# Side-chain swaps in a nanobody against a bacterial group-specific protein

The target is a bacterial group-specific protein.

Target sequence: MNIENKMQVILDKRKKLNLNDDYGIQKSWNEIIEVLSENEENTIRYLENCSKEDLYWISEVFEDIAEIVQSKEFINCLRKLDKKFPKLEMTKDIDIAESYIENL

Starting nanobody, numbered sequentially rather than by an antibody scheme: EVQLVESGGGLVQPGGSLTLSCAASGFTFSDYVMAWYRQAPGKKRELVAGISSGGIAIYMDSVKGRFTISRDNAKNSVYLQMNSLRAEDTAVYYCATSRSSHITKAILESSIDLWGQGTLVTVSS

The predicted pose of the binder on its target:
């Protein structure tokens, strides 16, 4: 299953979870982190083409992905998305994600 | 010291309205996600509403359209306007705060850094 199909299944589930379903939400985060931390180049290509709605949910775990992939290129991708979708209010999330990149 | 102090609870009739306030001190309020939780007797504490530092609000389904969360960063305060109150809304309401960045992550109970003492809301005829 390619990255787009995996992410669609995971995000469709995340969007429908009850706000008080702590276990289900954390399980969904772990799934998103696993898929998007596997291959940096695939993740960047996926994020460049993902919808505003999907990006809103993925931004929950930007810092977790950044901590794993340790990539300036990943942060640069997020900064471009922040400019493209300013109403998502992702700037602080990206700042935190960047703070986890060692040796910047 | 860092603290959250709720006020505005009381007895109200079904269909009535009430405004809860939460005053924060001892931290940079404008950087934090704020939330209201409630706990009815014999039930689990549950999220009611949350508001991001920039004012994005989210609500549990049963209160959507009836409750409004808002914040005033100049007064270090968060509010919960409760309209069309029902008996099932009877609970102790807690103000809570989280340092997490994203509102849907920050409002999880496991992410909460600080709780207020609570204010009782009773909806009864």

Every structure and binding outcome here is a prediction, and nothing has been measured.

## H102K

In the binder's CDR3 loop, His102 rests against the target's Tyr56, Ser59 and Glu60, hydrogen bonding to Ser59 and the Tyr56 backbone. What happens with lysine in its place?

The predicted effect is neutral, so the starting nanobody remains the template, the design each swap builds on. Lysine loses the Tyr56 hydrogen bond but forms a salt bridge with target Asp93, perhaps an even trade.

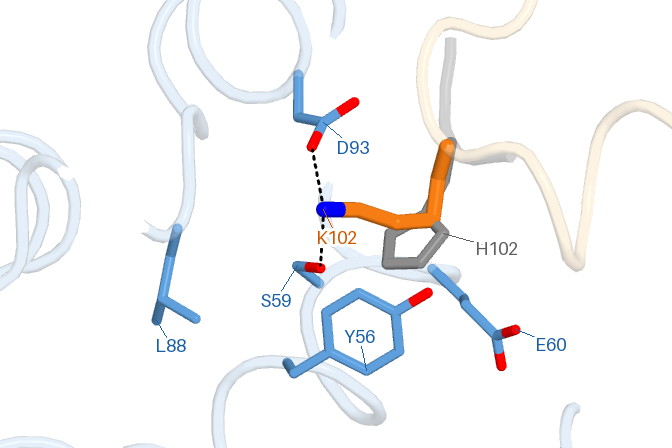
H102K near target Tyr56, Ser59, Glu60 and Asp93, with the old side chain gray, the new one orange and target residues blue. Each close-up shows one of several predicted models, with close polar atoms joined by dashes; the description keeps to bonds found in a majority of the models.

## E109K

Glu109 in CDR3 only grazes the target's Asp22. Does reversing its charge matter?

The predicted effect is negligible. Lysine stays just as peripheral, with no salt bridge, while binder Thr104 and Leu108 lose touch with target Tyr56 and Ile25, respectively.

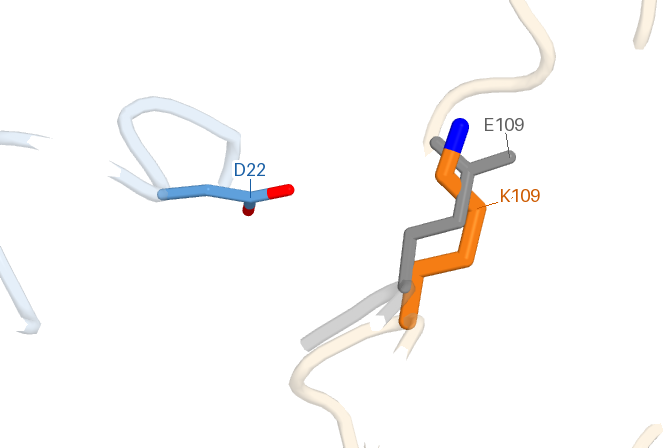
E109K beside target Asp22.

## Y59W

The binder's Tyr59, in CDR2, brushes the target's Leu19. What does a larger ring do?

Tryptophan has a neutral predicted effect. Despite its size, it too hardly reaches Leu19.

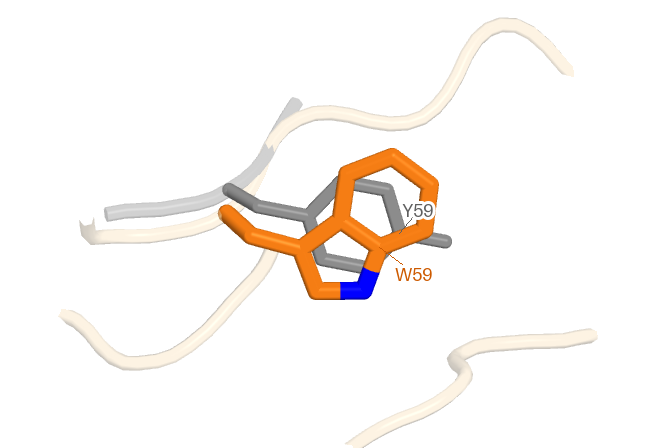
Y59W, with no target residue near enough to draw.

## Y59F

What if the same tyrosine, at the fringe of target Leu19, loses its hydroxyl instead?

The prediction is essentially unchanged, and the template stays. Phenylalanine makes the same faint contact, suggesting that the choice of ring matters little here.

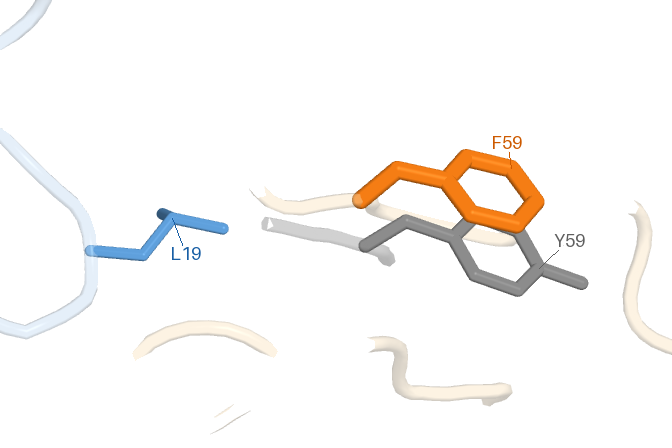
Y59F beside target Leu19.

## S100Y

Ser100 in CDR3 has no consistent contact with the target. How does tyrosine fare there?

The predicted effect is strongly positive, and this design becomes the template. The ring lies against target Glu63, although binder Thr104 loses its contact with target Tyr56. Tyrosine probably covers surface that serine is too short to reach.

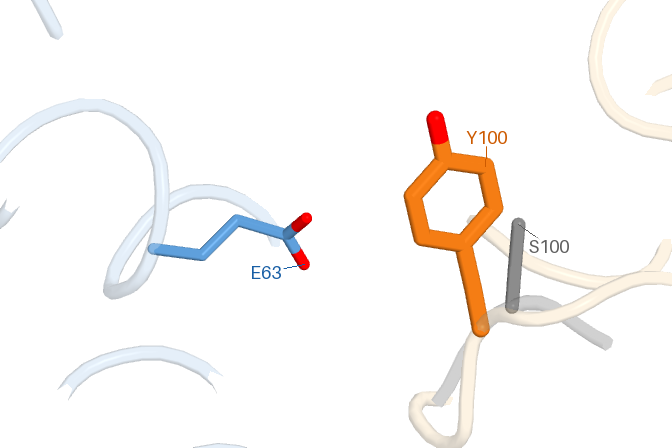
S100Y beside target Glu63.

## K105H

The binder's Lys105 lies along target Trp29 and Glu60, hydrogen bonds to the Glu60 backbone and forms salt bridges with Glu63 and Asp64. What changes with histidine?

The swap has a negative predicted effect. Histidine retains the Trp29 and Glu60 contacts, but the salt bridges vanish, and binder Leu108 parts from target Asp22. A shorter, mostly uncharged side chain seems a poorer match for this acidic patch.

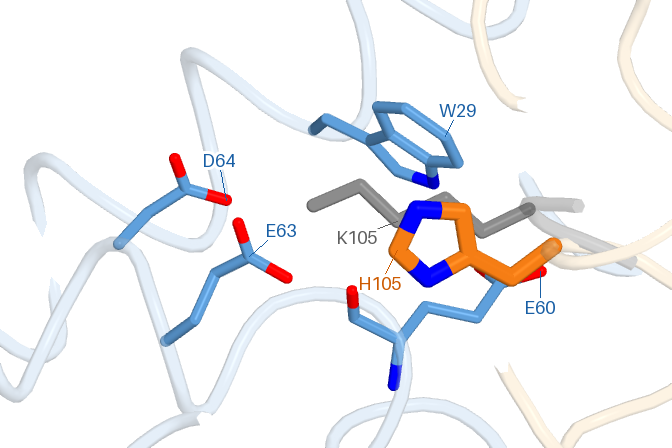
K105H among target Trp29, Glu60, Glu63 and Asp64.

## L108M

Leu108 in CDR3 nestles against the target's Asp22, Ile25 and Trp29. How does the more flexible methionine compare?

It comes out neutral in the prediction, and leucine stays. Methionine covers the same residues, which may be why. Elsewhere, binder Met60 meets target Leu19 and Asn20, while binder Leu47 and His102 lose their respective hydrogen bonds to Asn20 and Ser59.

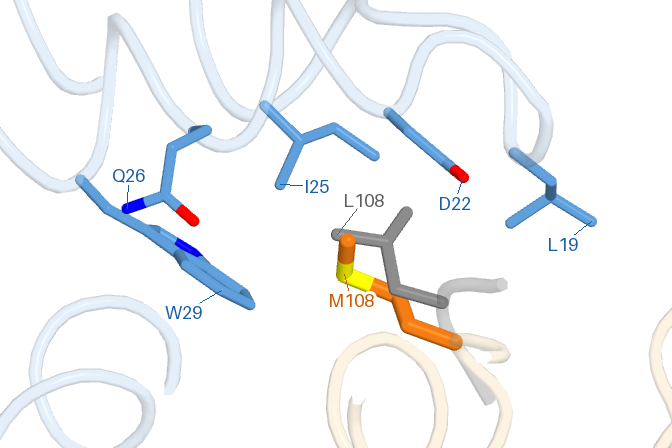
L108M near target Asp22, Ile25 and Trp29.

## H102W

The binder's His102 sits against target Tyr56, Ser59 and Glu60, with hydrogen bonds to Tyr56, Ser59 and, through its backbone, Asp93. What does tryptophan do here?

The predicted effect is strongly negative. The model no longer places the nanobody reliably, so new contacts cannot be read. Since slender lysine is tolerated in the starting design, the bulky double ring may simply not fit.

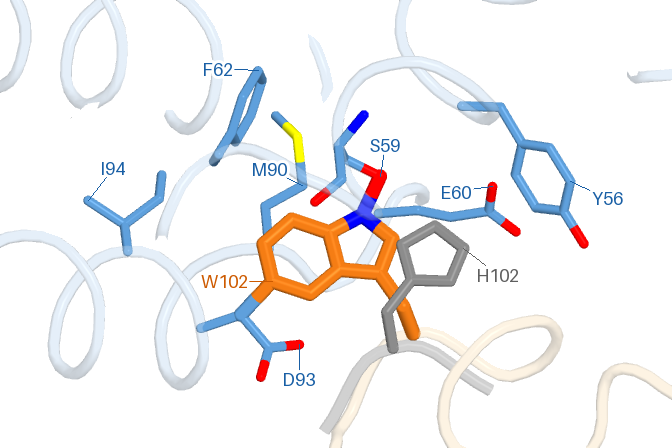
H102W near target Tyr56, Ser59, Glu60 and Asp93.

## Y100L

The template's Tyr100 leans on target Glu63. What follows if leucine replaces the ring?

The effect on predicted binding is negative. Leucine finds no lasting contact, and binder Ser110 loses hydrogen bonds to target Asp22 and Gln26. Hydrophobicity alone apparently cannot replace tyrosine's reach and flat face.

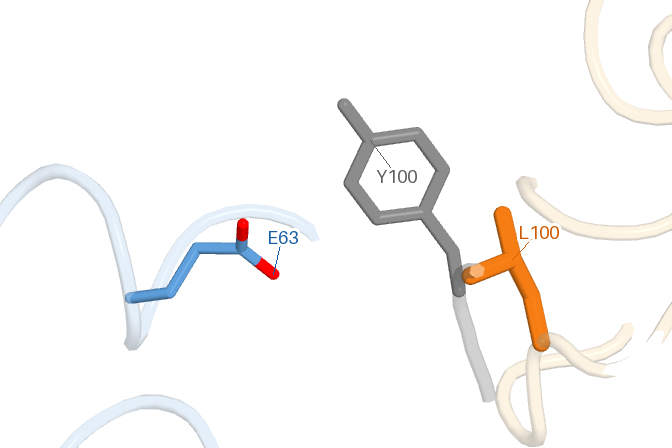
Y100L beside target Glu63.

## I56L

In the current template, Ile56 of CDR2 has no stable partner on the target. Does its isomer leucine make a difference?

The predicted effect is neutral, and the swap is dropped. Leucine is equally unengaged, though the backbone of binder Ile103 gains a hydrogen bond to target Tyr56.

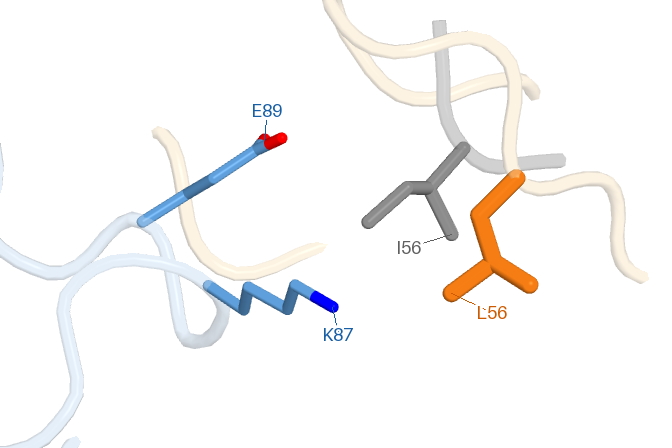
I56L near target Lys87 and Glu89.

## S52Y

Ser52, also in CDR2, skims the target's Glu89. What does tyrosine bring to this position?

Its predicted effect is negative. The ring makes only glancing contact with target Tyr56 and Glu89, and the contacts do not explain the decline.

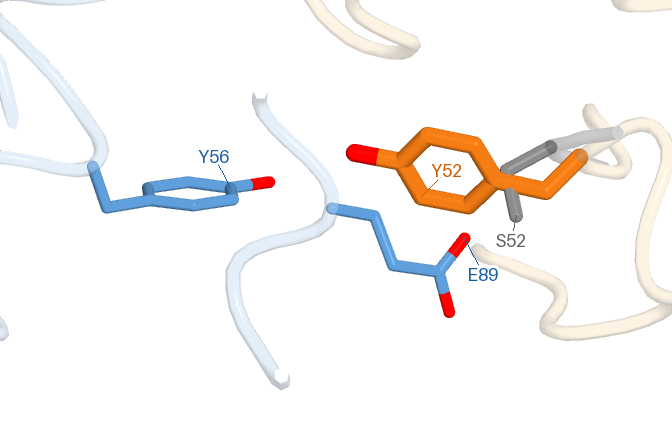
S52Y near target Tyr56 and Glu89.

## K105R

The binder's Lys105 touches target Trp29 and Glu60 and pairs with Glu63 and Asp64. How does arginine, with the same charge, compare?

The predicted effect is positive, and K105R joins S100Y in the template. Arginine keeps the packing, the Glu60 backbone hydrogen bond and the Asp64 salt bridge, but not the bridge to Glu63, which pairs with binder Arg99 in this design. Its broad, flat charged group may suit the site better, though the contacts alone do not show why.

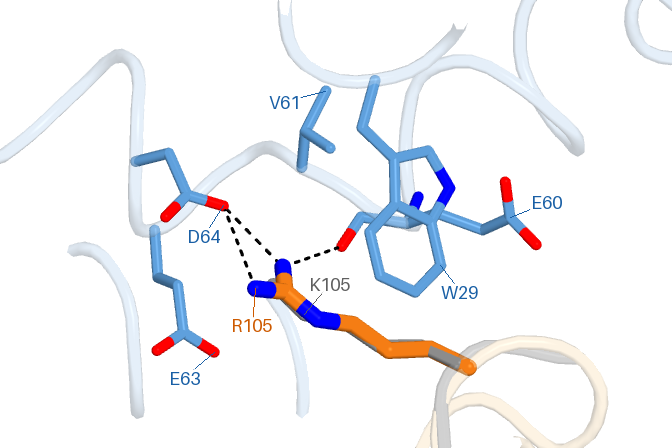
K105R among target Trp29, Glu60, Glu63 and Asp64.

## S110Y

Ser110 in CDR3 hydrogen bonds to target Asp22 and Gln26, and its backbone also bonds to Asp22. What if tyrosine supplies the hydroxyl?

The prediction shows a large negative effect. The ring rests on Gln26, but the position's hydrogen bonds are gone. Tyrosine likely holds its hydroxyl too far out to stand in for serine.

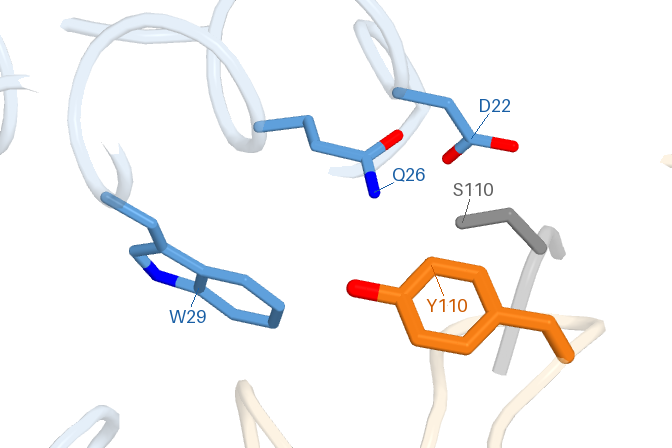
S110Y near target Asp22, Gln26 and Trp29.

## R105T

The template's Arg105 runs past target Trp29 and Glu60 to a salt bridge with Asp64. How does compact threonine do?

Here the predicted effect is strongly negative. Only the Trp29 contact survives, and binder Arg99 loses its links to the target's Glu63 and Tyr100. As with histidine, the likely problem is too little length and charge.

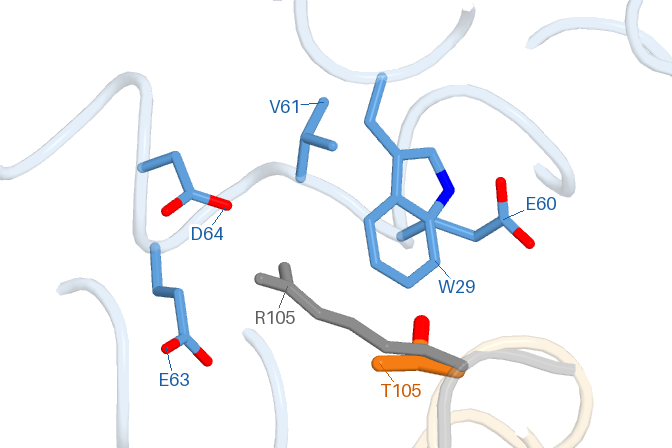
R105T among target Trp29, Glu60, Glu63 and Asp64.

## E109P

The binder's Glu109 makes only slight contact with target Asp22. What happens when it becomes proline?

A strongly negative effect is predicted. Proline settles against Asp22 and some contacts appear elsewhere, but Asp22 loses its contact with binder Leu108 and its bond to the Ser110 backbone. Because lysine is tolerated here, proline's rigid backbone is the likely cause, bending the loop at its neighbors' expense.

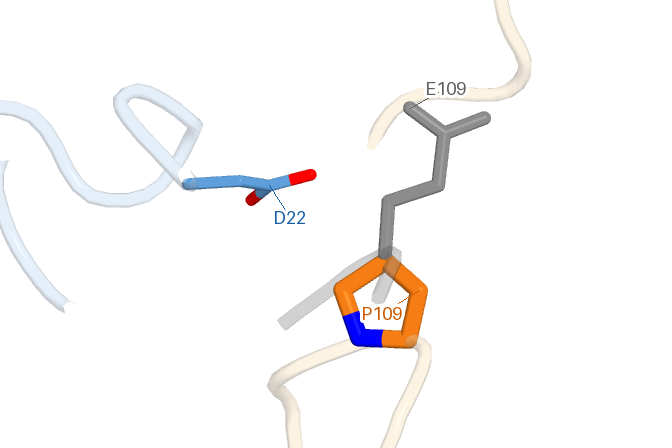
E109P beside target Asp22.

## Y100L alongside Arg105

The binder's Tyr100 still lies against target Glu63. How does leucine fare now that the template carries Arg105?

The predicted effect is again negative. Leucine has no steady partner, and binder Arg99 loses its bonds to the target's Glu63 and Tyr100. The preference for the ring seems to hold with either basic residue at 105.

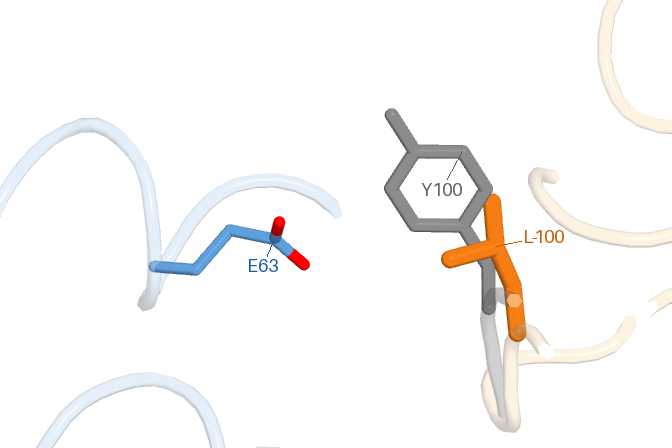
Y100L next to target Glu63.

## S110R

The binder's Ser110 hydrogen bonds with target Gln26 and the acidic Asp22. What does positively charged arginine do there?

The swap's predicted effect is strongly negative. Arginine bonds to Gln26 but forms no salt bridge, and both it and binder Leu108 are left without contact to Asp22. Together with S110Y, this suggests a site with room only for a small residue.

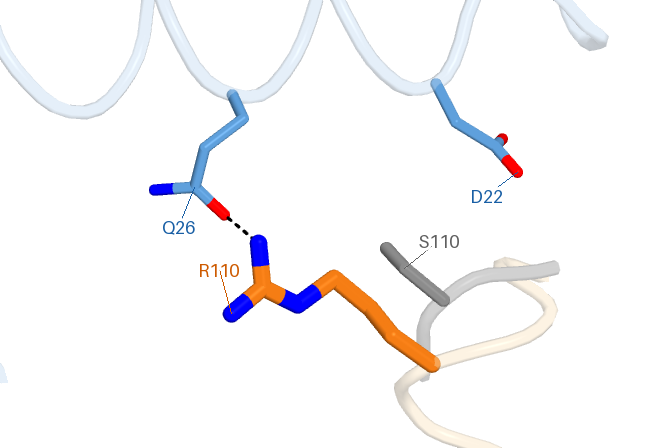
S110R near target Asp22 and Gln26.

## The resulting design and what the target wants

The best design carries S100Y and K105R. It is predicted to bind far better than the starting nanobody, with a confidently modelled interface.

Final sequence: EVQLVESGGGLVQPGGSLTLSCAASGFTFSDYVMAWYRQAPGKKRELVAGISSGGIAIYMDSVKGRFTISRDNAKNSVYLQMNSLRAEDTAVYYCATSRYSHITRAILESSIDLWGQGTLVTVSS

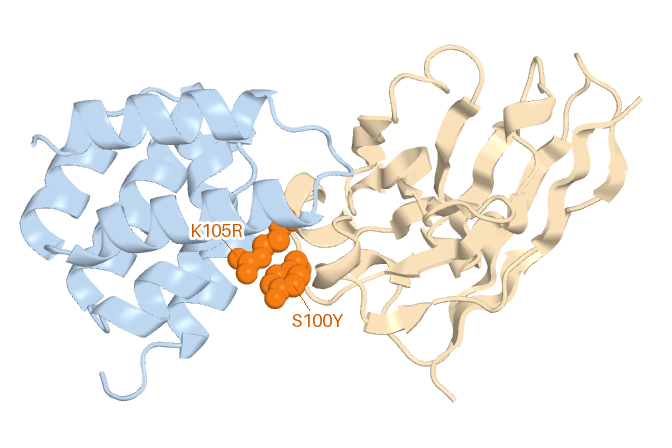
The final complex, with the target pale blue, the binder pale orange and the S100Y and K105R side chains as orange spheres.

The predictions favor an interface carried by CDR3 against a largely helical, acidic face of the target. They prefer tyrosine at binder position 100, against target Glu63, and a long, positive side chain at 105, arginine above lysine, stretching from Trp29 to Asp64. Position 102 suits histidine or lysine, either of which can hydrogen bond to target Ser59. Position 108 takes leucine or methionine against target Ile25 and Trp29, and 110 favors small, polar serine beside Asp22 and Gln26.

Untested binder residues support this core in the model. Arg99, Ser101 and Thr104 bond to target Glu63, Asp93 and Glu60, respectively, Asp31 pairs with target Lys92, and Leu47 and Ile58 cover target Leu19.

The predictions argue against tryptophan at binder position 102, large residues at 110, shorter uncharged ones at 105, leucine at 100, proline at 109 and tyrosine at 52. Conservative swaps at the peripheral positions 56 and 59 offer no predicted gain.